# Reading a minibinder's interface, mutation by mutation

An isoleucine on a largely hydrophobic helix marks the binding site on our target, a PEP-utilising enzyme mobile domain-containing protein. Its designed partner is a 94-residue minibinder. All structures and binding effects here are predictions from modelled interfaces, not measurements.

Target sequence: MRAARPRGGAARRTRPPPGCPAPARAARRCLGVRGRAKVVLDPGIAPADCAGRILVARETDPGWLSLMIAASGLVVERGTLLSHTAVTGRLLGVPAAVAVGGAVARIPDGAWIELDGRAGTVRVLDDRAR

Starting binder: SAREVRELREFIRILARIARKAGIELEVDPERRPPGVPPGSPEEEEFLGEIAVDLVDFLAEELGLSPEEFLRLLAGDPKIAPLVERYERFRRAQ

This is the structural model for those sequences.
Amino acid sequence: MRAARPRGGAARRTRPPPGCPAPARAARRCLGVRGRAKVVLDPGIAPADCAGRILVARETDPGWLSLMIAASGLVVERGTLLSHTAVTGRLLGVPAAVAVGGAVARIPDGAWIELDGRAGTVRVLDDRAR
Amino acid sequence: SAREVRELREFIRILARIARKAGIELEVDPERRPPGVPPGSPEEEEFLGEIAVDLVDFLAEELGLSPEEFLRLLAGDPKIAPLVERYERFRRAQ
């Protein structure tokens, strides 16, 4: 059981930037998500193609940032909790599962999937929609 | 120039998108223009550039990064790197 703690300790800033309105509320992060998979082998695609989708790749590196910003979740075949995908996902508040063996081969592009960022797991959901 | 204004505005749009993704609420309107300033003018560029500086510093702090670390993260993506370069040129001209 996780101990209760203050919300990020005050996600609000003590000093707002000049020219920007004051930050309104504590940040929220979602560790689990459902969505359509977008299987990507080459980061050269338009980030809009990943918008609202769960990005499925073999790995990510800094050149994938624009896609990761657009995505609702990240699934990669390679990596550890210290790899680019995991670190960047935590930084951006995007749920991520790493070291998901065979993810690219086993997850069809466009499939309805569920990602649990806490457990680091992914499940292909049954899509019986005609 | 009109190009410089467009690049700074797009950079601000990306920064706002990152804030939203990270659960940071900002009231930033990337389309905002200073009253009475011609489009594409150095004055408009300065207005947007100052907003971008404030956002970079603010978001870097919120994300636990130095501004340099944050900019390096952004510059790793070829689609974003030119916008970081525009921002850097603005900052150096200050």

Initially, binder Arg17, Ile18 and Lys21 gather around target Ile69, while binder Asp77 hydrogen-bonds to target Leu65 and Ser66. Below, residues belong to the binder unless labelled as the target's. Each design is made from, and compared with, the incumbent: the best design so far.

## Design 1: Leu63Phe and Pro78Met

Leu63 in helix 2 rests against target Leu91, and loop residue Pro78 grazes target Gly63. What do Leu63Phe and Pro78Met do to binding?

Result: They weaken predicted binding. Phe63 still meets target Leu91, but Met78 finds no stable partner. The binder shifts, losing Lys21's contact with target Leu92 and Glu62's salt bridge to target Arg13. Either mutation could be responsible.

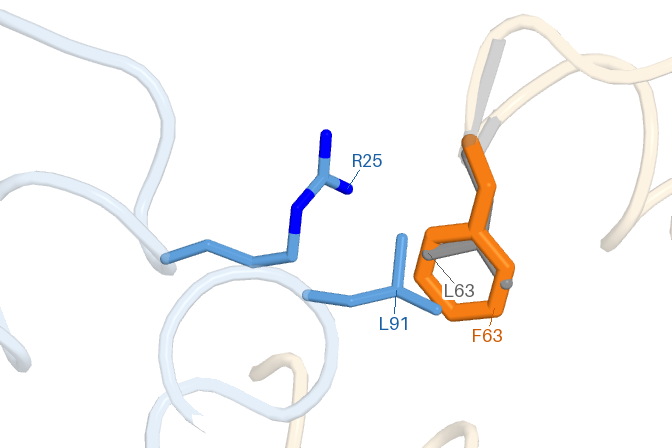
Leu63Phe near target Arg25 and Leu91, with the old side chain gray, the new one orange and target residues blue. Throughout, dashed lines are the polar contacts of just the one model drawn; the text follows the consensus of the predictions, so the two can differ.

## Design 2: Ile80His

Ile80 in helix 4 lies against target Leu65 and Ser66. Is binding preserved, improved or reduced following Ile80His?

Result: Reduced, in the prediction. Histidine reaches the same residues from a shifted pose, but its polar ring probably suits the target leucine less well.

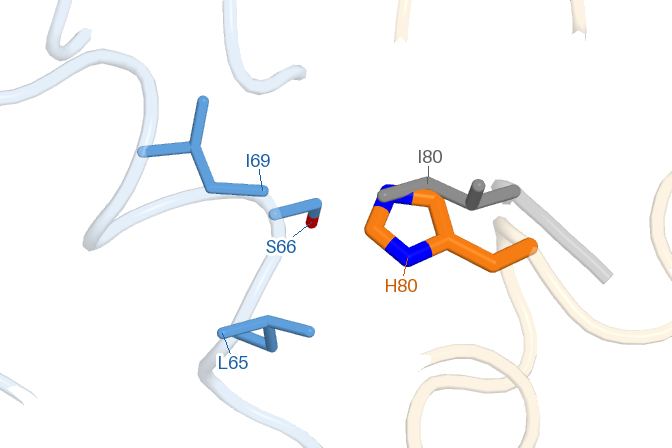
Ile80His beside target Leu65, Ser66 and Ile69.

## Design 3: Asp54Glu and Leu73Tyr

Asp54 in helix 2 has no lasting target contact, while Leu73 in helix 3 touches target Leu65. Would you estimate that Asp54Glu with Leu73Tyr improves, impairs or maintains binding?

Result: It likely impairs binding severely, with no reliable pose predicted. Tyrosine may be too bulky here, though its effect is not isolated.

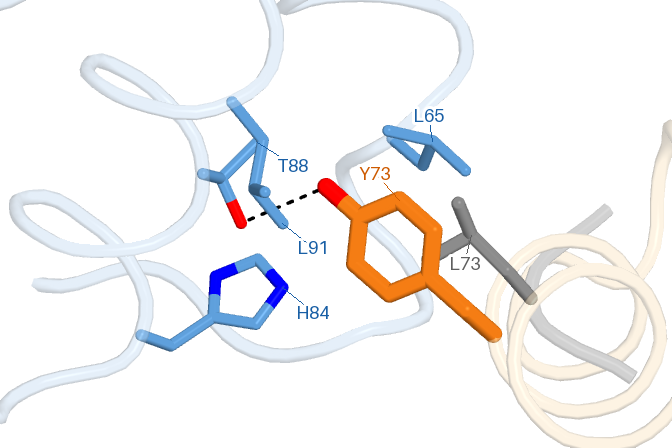
Leu73Tyr with target Leu65, His84, Thr88 and Leu91.

## Design 4: Lys21Arg and Lys79Arg

Lys21 in helix 1 hydrogen-bonds to the backbone of target Ile69 and Ala71 and leans on target Ile69, Leu92 and Val94. Loop residue Lys79 bonds to the backbone of target Pro43 and touches target Pro47. Are Lys21Arg and Lys79Arg likely to reinforce the interaction?

Result: No, they are predicted to undermine it. Arg79 adds hydrogen bonds to target Ile45 and Ser66, but Arg21 keeps only the bond to target Ala71. The losses plausibly outweigh the gains.

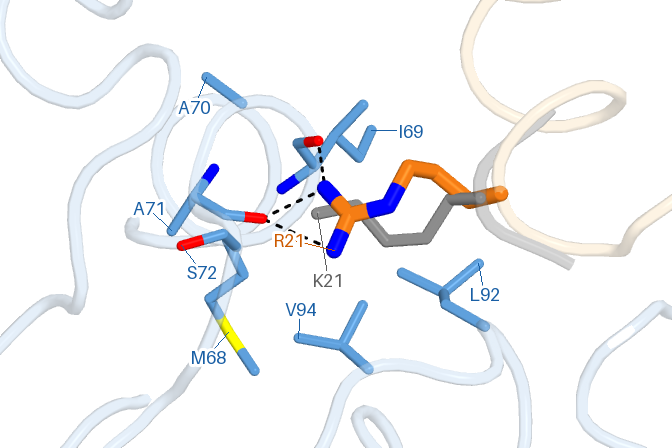
Lys21Arg among target Ile69, Ala71, Leu92 and Val94.

## Design 5: Gly76Lys and Lys79Arg

Gly76 in helix 3 brushes target Pro62 and Gly63, and Lys79 reaches target Pro43 and Pro47. Does the variant with Gly76Lys and Lys79Arg bind more tightly than the incumbent?

Result: No, far less tightly by prediction, and without a dependable pose. Since Arg79 can dock in design 4, suspicion falls on the long lysine replacing tiny glycine, though this is unproven.

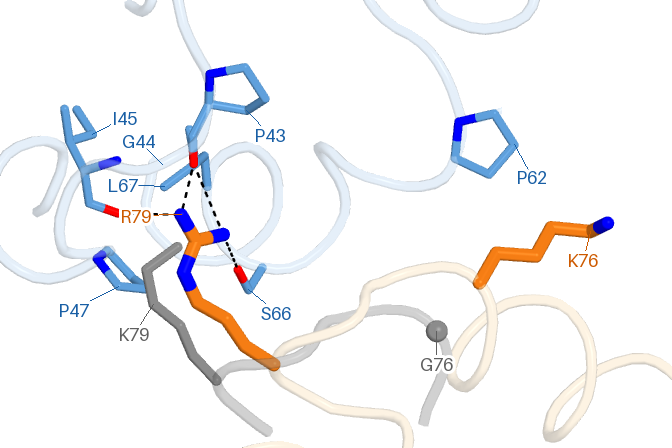
Gly76Lys and Lys79Arg with target Pro43, Pro47, Pro62 and Ser66.

## Design 6: Lys79Trp

Lys79 offers a hydrogen bond to the target backbone at Pro43. Should Lys79Trp be considered a gain-of-binding variant?

Result: No, predicted binding falls sharply, and the binder's placement becomes uncertain. A broad, rigid ring probably cannot mimic lysine's flexible reach toward the backbone.

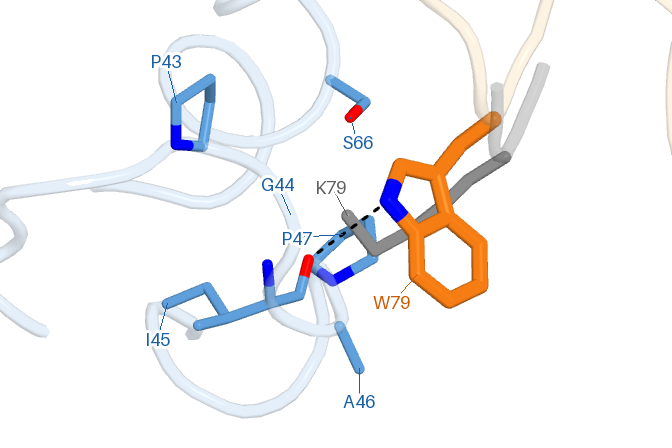
Lys79Trp near target Pro43, Ile45 and Pro47.

## Design 7: Leu73Val

Leu73 makes a hydrophobic contact with target Leu65. What does Leu73Val do to binding?

Result: It greatly weakens predicted binding, leaving no convincing complex. Valine is shorter and less suited to helices, so it may lose the contact or unsettle helix 3.

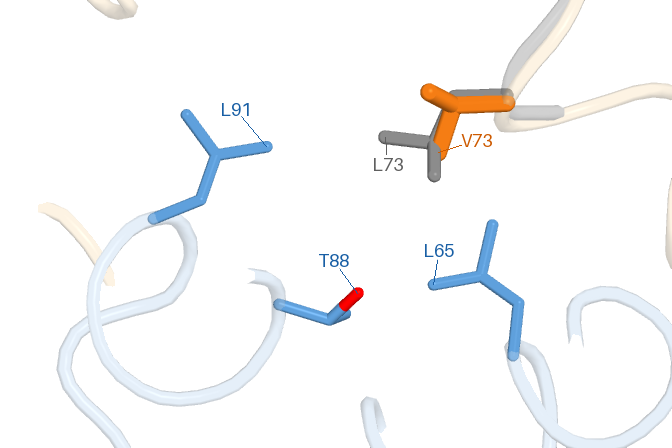
Leu73Val with target Leu65, Thr88 and Leu91.

## Design 8: Glu27Met

Glu27 sits in a loop without a regular target partner. Is binding preserved, improved or reduced following Glu27Met?

Result: Reduced, as modelled. Met27 touches target Ala10, Ala11 and Arg12, forming a backbone-to-backbone hydrogen bond with the first, while Lys21 loses target Leu92. Contacts with this possibly flexible end of the target may be worth little.

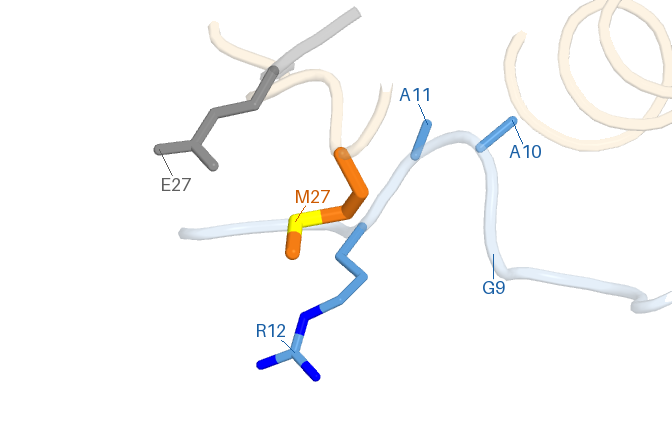
Glu27Met beside target Ala10, Ala11 and Arg12.

## Design 9: Lys79Glu

Positively charged Lys79 meets target Pro43 and Pro47. Do you expect Lys79Glu to improve, impair or maintain binding?

Result: It is expected to impair binding badly, and no trustworthy pose emerges. Negatively charged glutamate cannot donate a side-chain hydrogen bond to a backbone carbonyl, a likely reason.

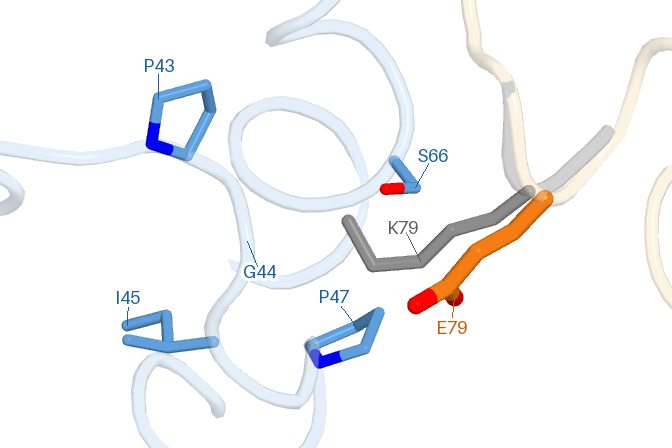
Lys79Glu near target Pro43, Gly44 and Pro47.

## Design 10: Phe58Leu

Phe58 in helix 2 lies against target Arg13. Is Phe58Leu likely to reinforce the interaction?

Result: No, the predicted interaction is left about as it is. Leu58 has no persistent contact, the pose moves and Lys21 loses target Leu92, suggesting that neither lost contact is essential. The incumbent stays.

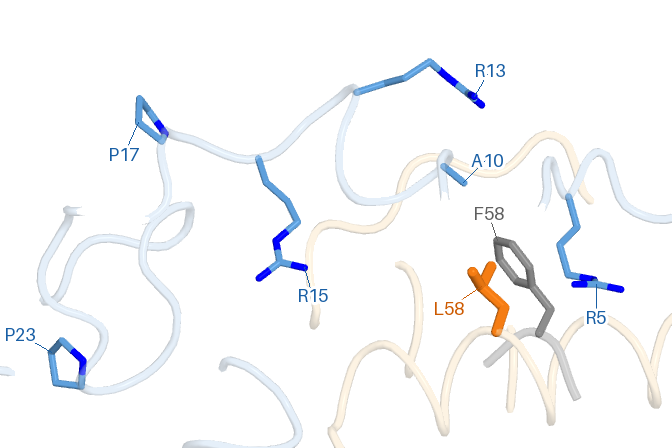
Phe58Leu with target Arg13, Arg15 and Pro17.

## Design 11: Leu63Ile and Ile80Val

Leu63 meets target Leu91, and Ile80 meets target Leu65 and Ser66. Does the variant with Leu63Ile and Ile80Val bind more tightly than the incumbent?

Result: No, it is predicted to bind far less tightly and cannot be placed reliably. Both mutations stay hydrophobic, so shape and reach probably matter, but their effects cannot be separated.

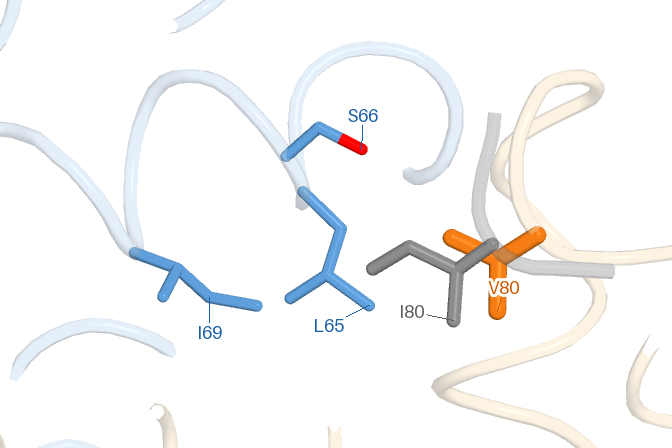
Ile80Val beside target Leu65, Ser66 and Ile69.

## Design 12: Leu63Val

Leu63 pairs with another leucine, target Leu91. Should Leu63Val be considered a gain-of-binding variant?

Result: No, it loses predicted binding. Val63 only skims target Leu91, and the shifted binder loses Lys21's contact with target Leu92 and Glu62's salt bridge to target Arg13. Together with designs 1 and 11, this suggests a preference for leucine's particular shape.

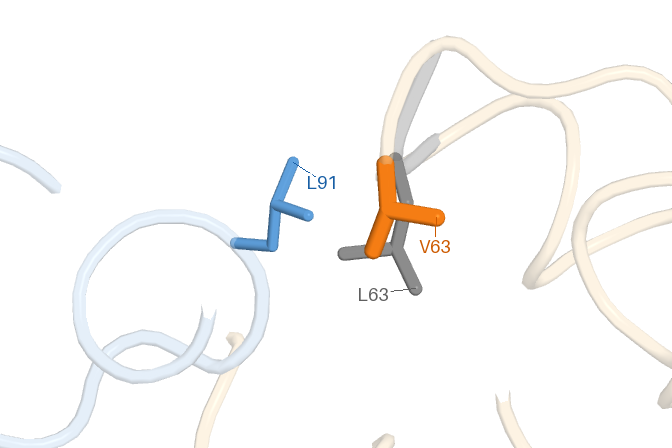
Leu63Val with target Leu91.

## Design 13: Glu61Trp

Glu61 in helix 2 makes no consistent target contact. What does Glu61Trp do to binding?

Result: Nothing notable; predicted binding holds steady. The pose shifts and Lys21 leaves target Leu92. Trp61 finds no lasting partner either, so its bulk apparently adds nothing, and the mutation is dropped.

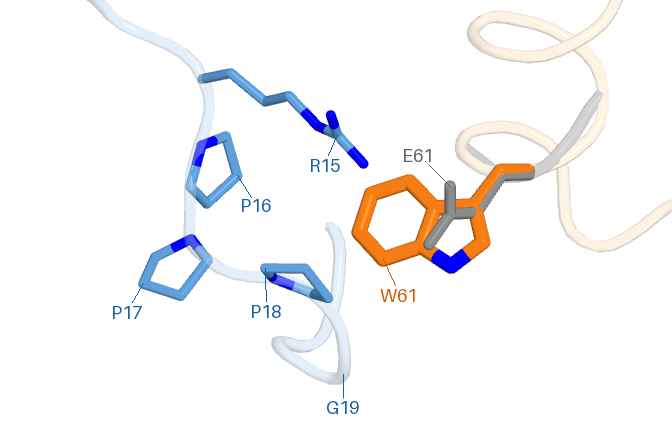
Glu61Trp near target Arg15, Pro16 and Pro17.

## Design 14: Glu25Ser

Glu25, in the loop after helix 1, has no firm hold on the target. Is binding preserved, improved or reduced following Glu25Ser?

Result: Improved, by prediction, and this design becomes the incumbent. The pose changes, yet Ser25 has no stable partner either, so its contacts do not explain the gain.

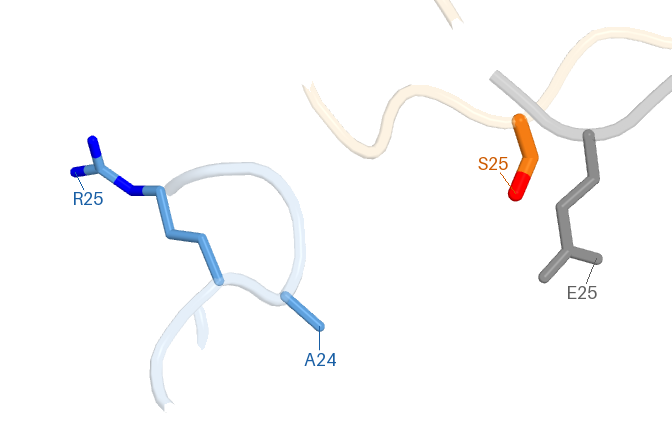
Glu25Ser with target Ala24 and Arg25.

## Design 15: Lys21Arg

Lys21 now rests on target Ile69 and Ala70, still bonding to the backbone of target Ile69 and Ala71. Would you estimate that Lys21Arg alone improves, impairs or maintains binding?

Result: It likely impairs binding, as computed. Arg21 touches target Ile69 and bonds to target Ala71, but loses the other hydrogen bond, as in design 4. Lysine's compact tip probably fits between the carbonyls better than arginine's flat one.

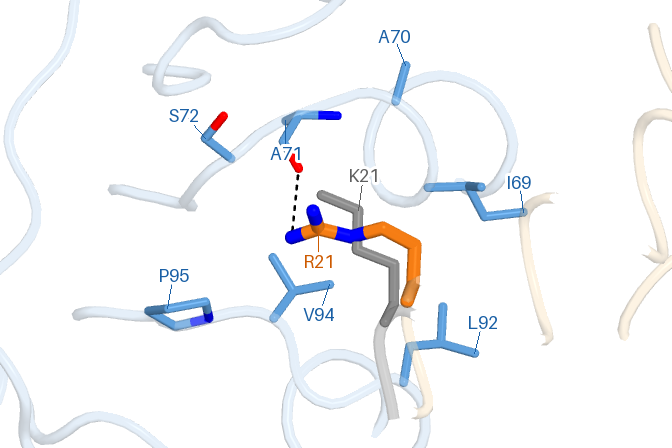
Lys21Arg beside target Ile69, Ala70 and Ala71.

## Design 16: Ile14Leu and Ile51His

Ile14 in helix 1 just reaches target Ile69, while Ile51 in helix 2 lacks a steady target partner. Are Ile14Leu and Ile51His likely to reinforce the interaction?

Result: Yes, the predicted interaction is reinforced, and both join Glu25Ser in the incumbent. The pose shifts, but Leu14 still only grazes target Ile69 and His51 gains no lasting contact. The contacts offer no explanation, and neither mutation can be credited alone.

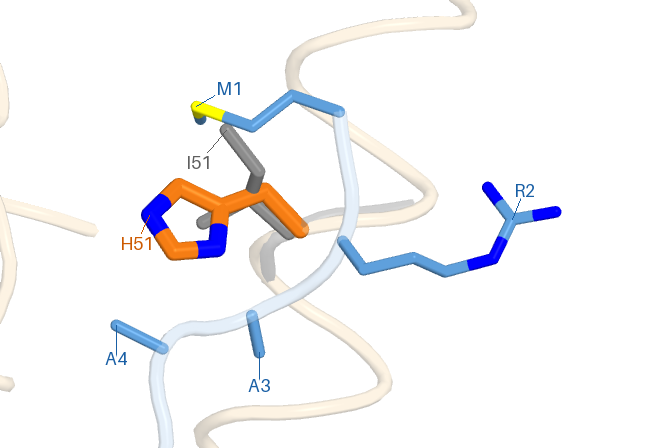
Ile51His near target Met1, Arg2, Ala3 and Ala4.

## Design 17: Gly23Phe and Pro78Asp

Gly23 has no regular target contact, and Pro78 lightly touches target Gly63; both lie in loops. Does the variant with Gly23Phe and Pro78Asp bind more tightly than the incumbent?

Result: No, far less tightly in the prediction, with no well-defined pose. Glycine permits unusual turns and proline stiffens the backbone, so either replacement might distort a loop.

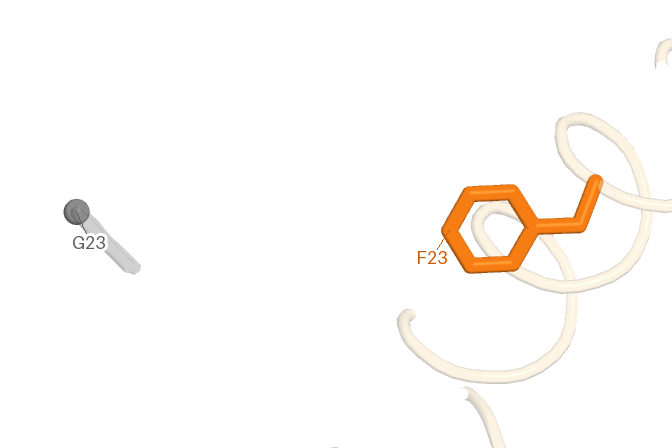
Gly23Phe, with no target residue close enough to draw.

## What this target wants

Design 16 is the overall best. It carries Ile14Leu, Glu25Ser and Ile51His, has a confidently modelled interface, and is predicted to bind far better than the start.

Final binder: SAREVRELREFIRLLARIARKAGISLEVDPERRPPGVPPGSPEEEEFLGEHAVDLVDFLAEELGLSPEEFLRLLAGDPKIAPLVERYERFRRAQ

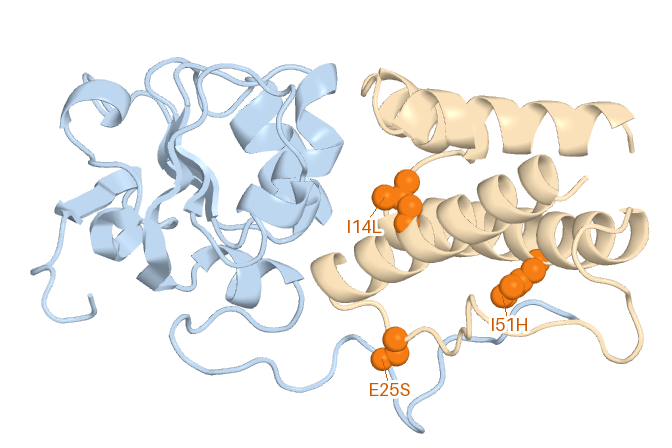
The final complex, with the target pale blue, the binder pale orange and the Ile14Leu, Glu25Ser and Ile51His side chains as orange spheres.

The predictions favor well-fitted aliphatic side chains: Ile18, alongside Arg17, against target Ile69; Leu63 against target Leu91; and Ile80 against target Leu65 and Ser66. They also favor hydrogen bonds to the target backbone, from Lys21 to target Ile69 and Ala71, Asp77 to target Leu65 and Ser66, and Lys79 to target Pro43 and Ile45.

They disfavor arginine at binder position 21, tryptophan or glutamate at 79, histidine at 80, and valine at 63 or 73, although Leu73 is not among the final contacts. Replacing Gly23, Gly76 or Pro78 looks risky, on the evidence of paired mutations only. The predicted gains come from positions with little or no direct contact, which favors keeping the anchoring residues and varying their surroundings.